# Minibinder variants against a Bombilactobacillus MPN domain protein

The target was the MPN domain-containing protein from Bombilactobacillus.

Target sequence: MEIREKINHFGPASMTTEQLFMLIIGSGTKQYPVEQIVQQLAYRSKNFTDLAALNAQTLLQIPGIGQANQGRILALLELMQRLKTCQWLPLQQPVAKNTIVQHLVTKYSGYQQEELMGFFLDVNQSLLAEKILFRGTLTMATVHPREIIKTALMLPCVSLVIAHNHPSGNLAPSQADLMFTQRLQSCCQLFNLNLLDHLIIGQDDFLSFQDRGLL

Starting binder: GLEDIKEFMRKMLDFIMNFGSKEEKKFIGKAAMDRLKRYFTLRADSEEEKQAIVKAGNDILNDFNAKVDQ

This is the structural model for those sequences.
Amino acid sequence: MEIREKINHFGPASMTTEQLFMLIIGSGTKQYPVEQIVQQLAYRSKNFTDLAALNAQTLLQIPGIGQANQGRILALLELMQRLKTCQWLPLQQPVAKNTIVQHLVTKYSGYQQEELMGFFLDVNQSLLAEKILFRGTLTMATVHPREIIKTALMLPCVSLVIAHNHPSGNLAPSQADLMFTQRLQSCCQLFNLNLLDHLIIGQDDFLSFQDRGLL
Amino acid sequence: GLEDIKEFMRKMLDFIMNFGSKEEKKFIGKAAMDRLKRYFTLRADSEEEKQAIVKAGNDILNDFNAKVDQ
Repeated sequence: MEIREKINHFGPASMTTEQLFMLIIGSGTKQYPVEQIVQQLAYRSKNFTDLAALNAQTLLQIPGIGQANQGRILALLELMQRLKTCQWLPLQQPVAKNTIVQHLVTKYSGYQQEELMGFFLDVNQSLLAEKILFRGTLTMATVHPREIIKTALMLPCVSLVIAHNHPSGNLAPSQADLMFTQRLQSCCQLFNLNLLDHLIIGQDDFLSFQDRGLL
Repeated sequence: GLEDIKEFMRKMLDFIMNFGSKEEKKFIGKAAMDRLKRYFTLRADSEEEKQAIVKAGNDILNDFNAKVDQ
């Protein structure tokens, strides 16, 4: 099935990254078909895991790249960067779980540092604060629920969502993730705060503790 | 009832005893108790119940602050 037909019948999620780039580039040249151009993009970006390696300098080194398709590729990369740099949700707006998930999936795409995030919500589920709670591998010894509770008590906060990424893409909660979440939930209960969820963010997917009955 | 509310308030302050400095314990203890008094008084059925909740909270917080100072 031709890739333009495939995307229309089954949507973009059915496509490989190479096929999406082929659609964006359109056509190559007689000498350098679009498939070869995209294979060079994959090679230079470690199979698209390092898109920062794709810049104006490195694109000029790929046979078959001219001004038109270089411009399209650079525009795509700039839009992706702008989506990443929109790292904070708007304050004082209602926020749903799916909005937090999409925000964090975008933020952590290609990001190799583990972070724990907190989203502090008022009675209307409007976002009071979005904070980085910790950078580094989550362990029982490195993240203390008391700092999260202190932050919540300084706000008219009634509920919170926490989230962290696994750069590997593996969504399975570690034992440390499970124990920390249980400790935080117990602390929240003592302070009449509602821990709504703990989200684990992979490369393009997520796990919800609430959805899995782990909360 | 009022005894369940008091038990909840005491459990919260017992947890705060494990926090850092005396100043931090007192600050967090007051902020948390003010939050609980507001939560329970908004849900109270009578003015008498509201005042009992406020008195209980103040008494429990005063006992906690005295323990922190020891």

All structures and binding outcomes described here were computed, and none was measured.

1. F19D+I28M altered the starting binder, the first incumbent. Its loop residue F19 had rested against target R146, and I28 in helix 2 against target K150. Under F19D+I28M, predicted affinity went down, and the pair was dropped. The variant had no reliable placement on the target. Losing the ring beside R146 may have hurt, but the two effects could not be separated.

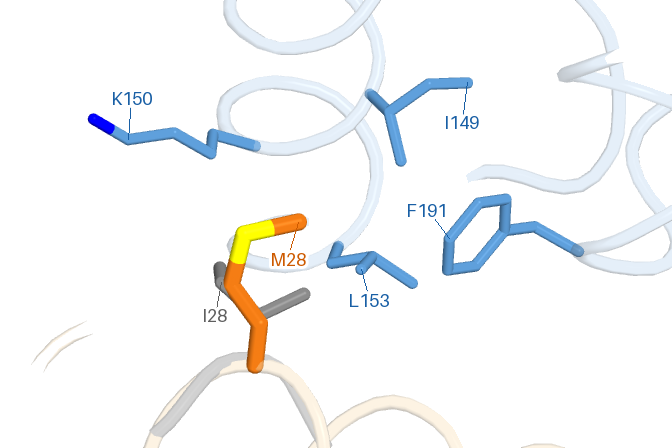
I28M overlaid on the earlier pose, with the old side chain gray, the new one orange and target I149, K150, L153 and F191 blue. Dashes in these pictures mark polar contacts in a single prediction; the text goes by what most predictions agree on, which may be fewer bonds.

2. I28Y put a phenol ring in place of the helix 2 isoleucine that touched target K150. The modelled interaction lost strength against the incumbent, so the starting binder stayed. The bound arrangement was too uncertain for contacts to explain the loss.

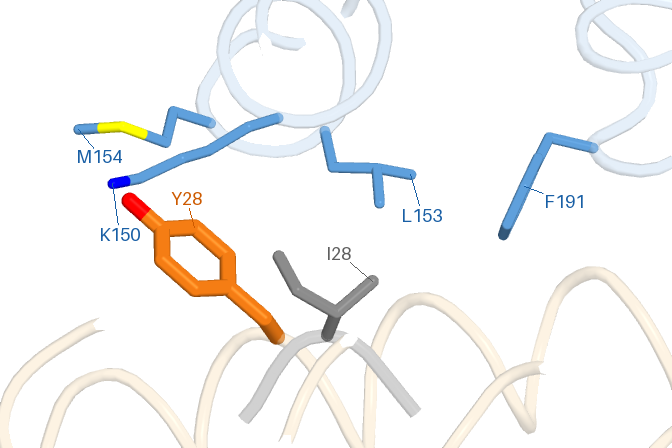
I28Y with target K150, L153, M154 and F191.

3. F8H replaced a helix 1 phenylalanine that lay against target L190 and N192. Next to the incumbent, this design was predicted to bind better, and it was carried forward. H8 formed a hydrogen bond to the backbone of L190. The smaller, polar ring probably helped by supplying a directional bond that a phenyl ring cannot make.

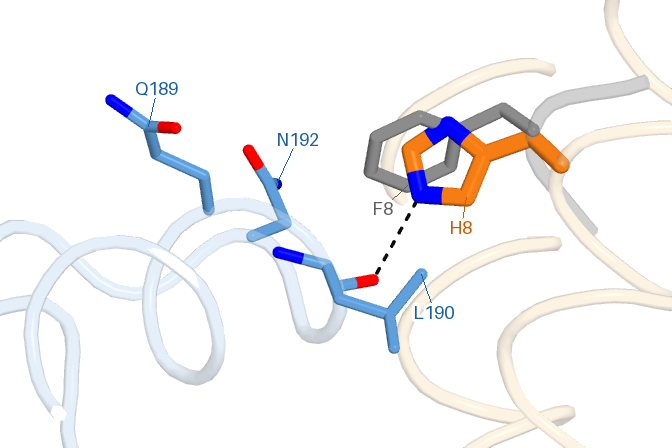
F8H with target Q189, L190 and N192.

4. E24Q+A32V changed two helix 2 residues: E24 had formed a salt bridge with target K150, and A32 had nestled against target L153 and F191. Under these replacements, computed affinity fell sharply, and the F8H design remained the incumbent. No dependable complex emerged. The lost charge pair, crowding by the branched valine, or both could have been responsible.

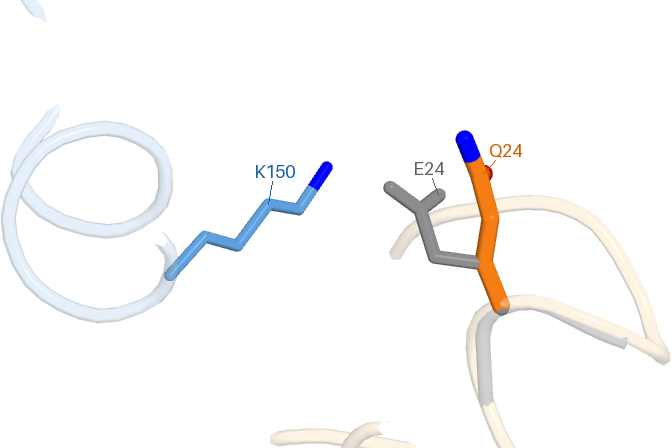
E24Q overlaid on the earlier pose, with target K150.

5. I28Y was made again, now in the binder carrying H8, where I28 still touched target K150. The predicted interaction gained greatly in strength, and this design became the incumbent. Y28 reached across target K150, L153 and M154, while binder F15 picked up target R146. The broad ring plausibly covered more nonpolar surface. Since the same replacement had lost in design 2, its benefit seemed to depend on H8, perhaps because that residue steadied the binding arrangement.

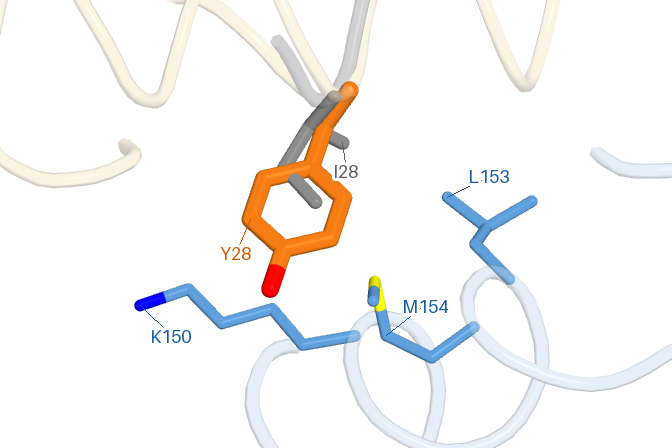
I28Y with target K150, L153 and M154.

6. Y28Q exchanged the ring spanning target K150, L153 and M154 for a flexible amide. Next to the incumbent, the variant was expected to bind far worse, so Y28 was kept. Its position on the target was unresolved. Glutamine was probably too slender and polar to cover that patch as tyrosine had.

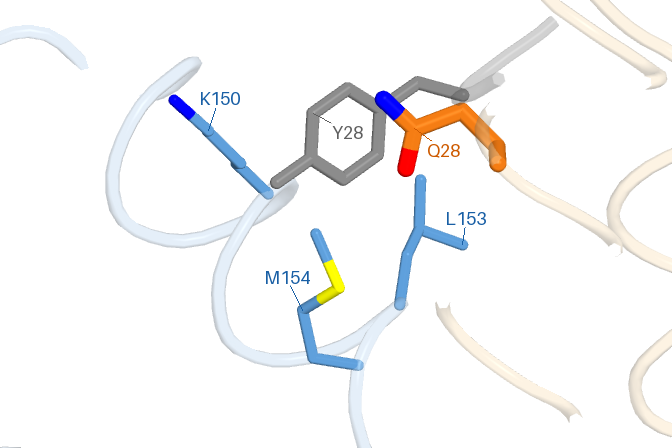
Y28Q with target K150, L153 and M154.

7. N18D+A32Y combined a replacement in helix 1, where N18 only grazed target R146, with one at the alanine facing target L153 and F191. Under this pair, predicted affinity dropped steeply, and neither was retained. No trustworthy binding mode was found. A tyrosine too large for the alanine's space was a plausible cause, though this design alone could not show it.

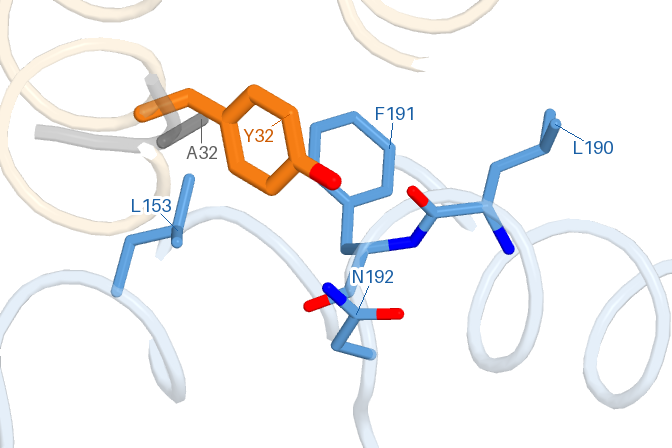
A32Y with target L153, L190, F191 and N192.

8. N18D alone placed a negative charge at the position skimming target R146. The modelled interaction kept about the strength of the incumbent, which stayed. D18 remained at the fringe of R146, apparently without forming a useful charge pair. This pointed to A32Y as the main liability in design 7.

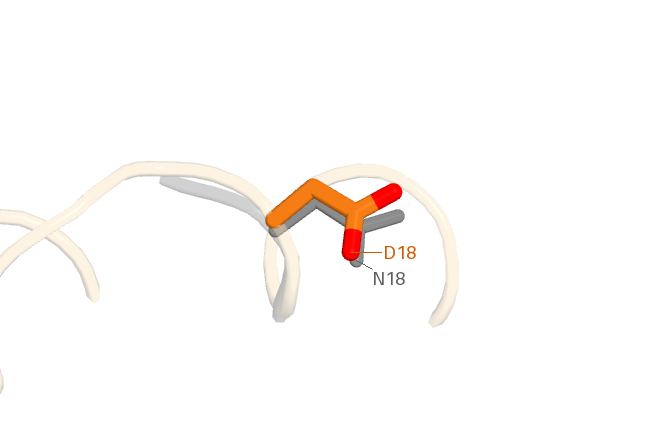
N18D, with no target residue near enough to be drawn.

9. K11Y+A32F introduced rings at K11, a helix 1 residue that brushed target L190, and at A32, which met target L153 and F191. Next to the incumbent, the variant was predicted to bind much worse and was set aside. It could not be placed with confidence. K11Y was not tested alone, but the result again suggested crowding at binder position 32.

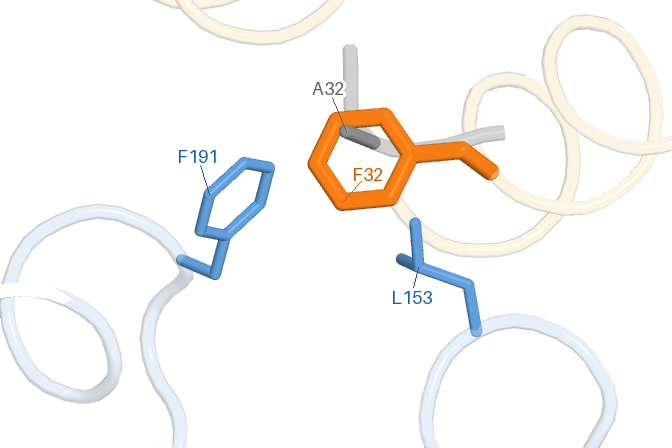
A32F with target L153 and F191.

10. R35N shortened a helix 2 arginine that hydrogen-bonded to the backbone of target C157 and leaned on target L193. The computed interaction lost a great deal of strength against the incumbent, and R35 was kept. N35 made only glancing contact with target L153. Asparagine can also donate hydrogen bonds, but it likely lacked the reach to meet the target's loops.

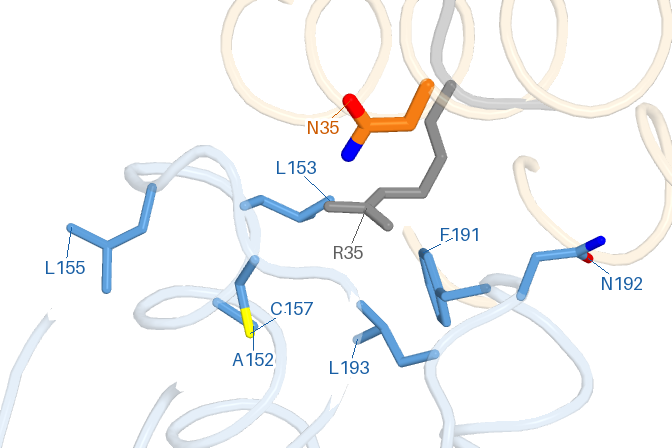
R35N with nearby target residues, including L153, C157, F191, N192 and L193.

11. A32V alone added two methyl groups to the side chain facing target L153 and F191. Under A32V, predicted affinity went far down, leaving the incumbent in place. No convincing complex was obtained. Even this modest enlargement seemed too much for the space, and valine's weaker helix preference may have added to the cost. A32V could therefore have accounted for design 4, leaving the effect of E24Q unknown.

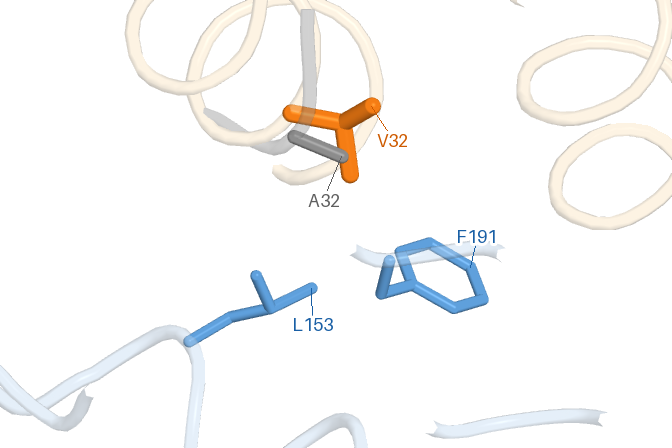
A32V with target L153 and F191.

12. F19Y+A32Q added a hydroxyl to the loop ring lying on target R146 and K150, and lengthened the side chain beside target L153 and F191. The modelled interaction was far weaker than the incumbent's, and the design was discarded. Its bound geometry was uncertain. A32Q fitted the pattern of larger residues faring poorly there, although a cost from F19Y could not be excluded.

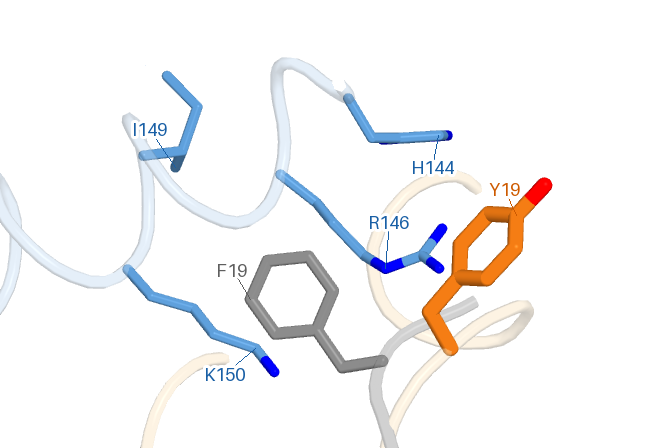
F19Y overlaid on the earlier pose, with target H144, R146, I149 and K150.

13. F15V+F19Q removed two binder rings. F15 in helix 1 had contacted target R146, C187, L190 and F191, and F19 had covered target R146 and K150. Next to the incumbent, the variant was computed to bind far worse, so both rings stayed. V15 retained only F191, while Q19 touched and hydrogen-bonded to R146 but lost K150. The new bond apparently could not repay the lost nonpolar contact.

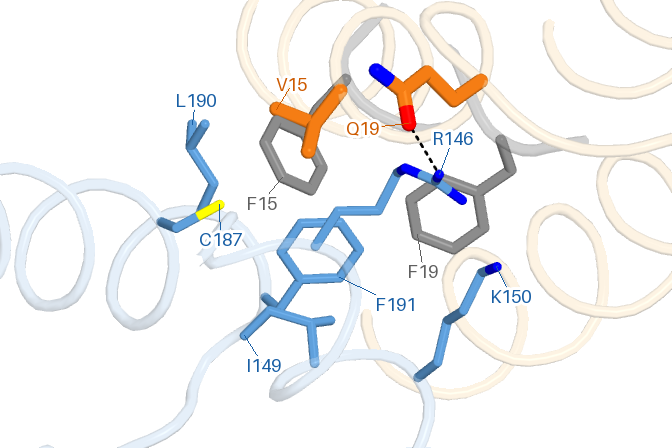
F15V+F19Q with target R146, I149, K150, C187, L190 and F191.

14. L36P replaced a helix 2 leucine that sat against target N192. Under L36P, expected affinity went down, and the leucine was retained. P36 scarcely reached N192, while binder R35 gained a hydrogen bond to the backbone of target A152 and contact with target L153. Proline lacks the backbone amide hydrogen used in helical bonding, so it may have distorted the helix as well as giving up contact.

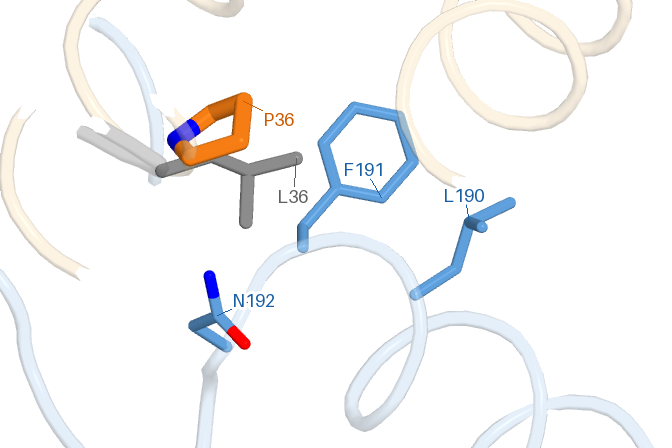
L36P with target L190, F191 and N192.

15. N18S+A31L changed the asparagine at the edge of target R146 and a helix 2 alanine with no consistent target contact. The predicted interaction gained strength over the incumbent, and both replacements were carried forward. S18 still only grazed R146, and L31 lightly touched target L153 and M154. Added nonpolar cover from leucine was a reasonable explanation, but the contacts were faint and neither replacement was isolated.

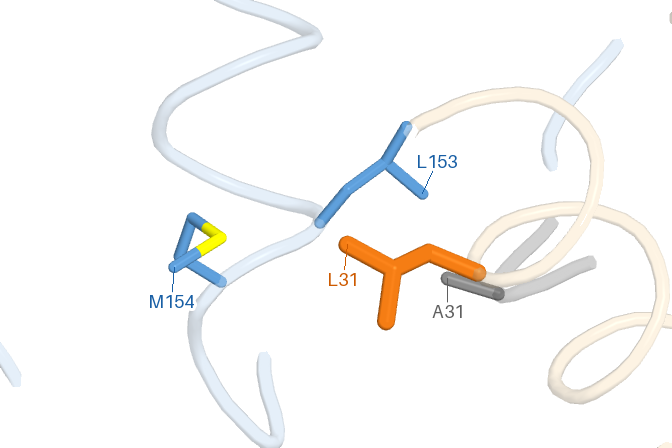
A31L with target L153 and M154.

16. A32G+K67L removed the methyl group facing target L153 and F191 and replaced a helix 3 lysine that made no lasting target contact. Next to the incumbent, this design was predicted to bind better, and it took over. G32 only skimmed L153 and F191, and L67 stayed off the interface. Binder M12 gained contact with target L190, binder L31 with target L153, and binder R35 with target F191. Glycine may have let its neighbours settle closer, although an indirect contribution from K67L remained possible.

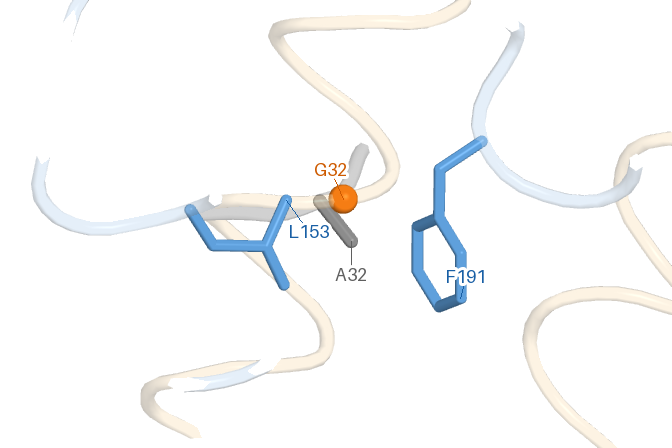
A32G with target L153 and F191.

The best design overall was design 16, which carried F8H+N18S+I28Y+A31L+A32G+K67L. Its interface was modelled with confidence, and it was predicted to bind far better than the starting binder.

Final binder: GLEDIKEHMRKMLDFIMSFGSKEEKKFYGKLGMDRLKRYFTLRADSEEEKQAIVKAGNDILNDFNALVDQ

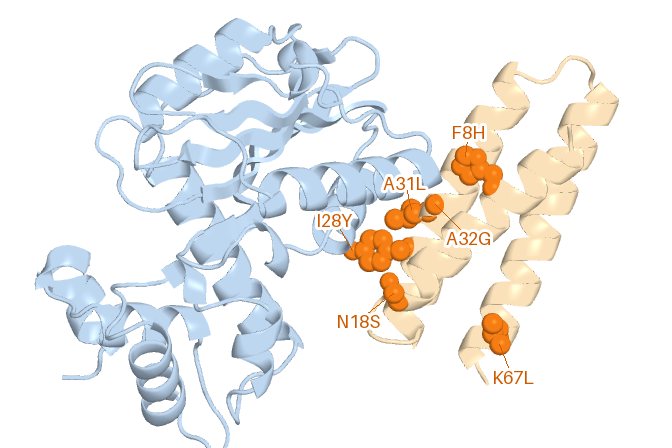
The whole final complex, with the target pale blue, the binder pale orange and side chains that differ from the start as orange spheres.

The predictions favored a binder that laid aromatic and other nonpolar side chains over the target's helical surface. Binder F15 spanned target R146, I149, C187, L190 and F191, with binder M12, I16 and L36 also meeting F191. Binder F19 covered target R146 and K150. Tyrosine was preferred at binder position 28, across target K150, L153 and M154, but only with H8 present. Binder F27 and L31 extended that cover.

Around this core, the predictions favored polar side chains able to reach the target's backbone: histidine at binder position 8 for Q189 and L190, and a long arginine at 35 for C157, F191 and N192. Binder E24 paired with target K150 and binder Y39 rested on target N192, though neither contribution was tested alone.

Binder position 32 was best kept as small as alanine or glycine, since every design with a larger residue there was predicted to bind far worse. The other changes to avoid were removing the rings at 15 and 19 together, glutamine at 28, shortening R35 to asparagine, and proline at 36.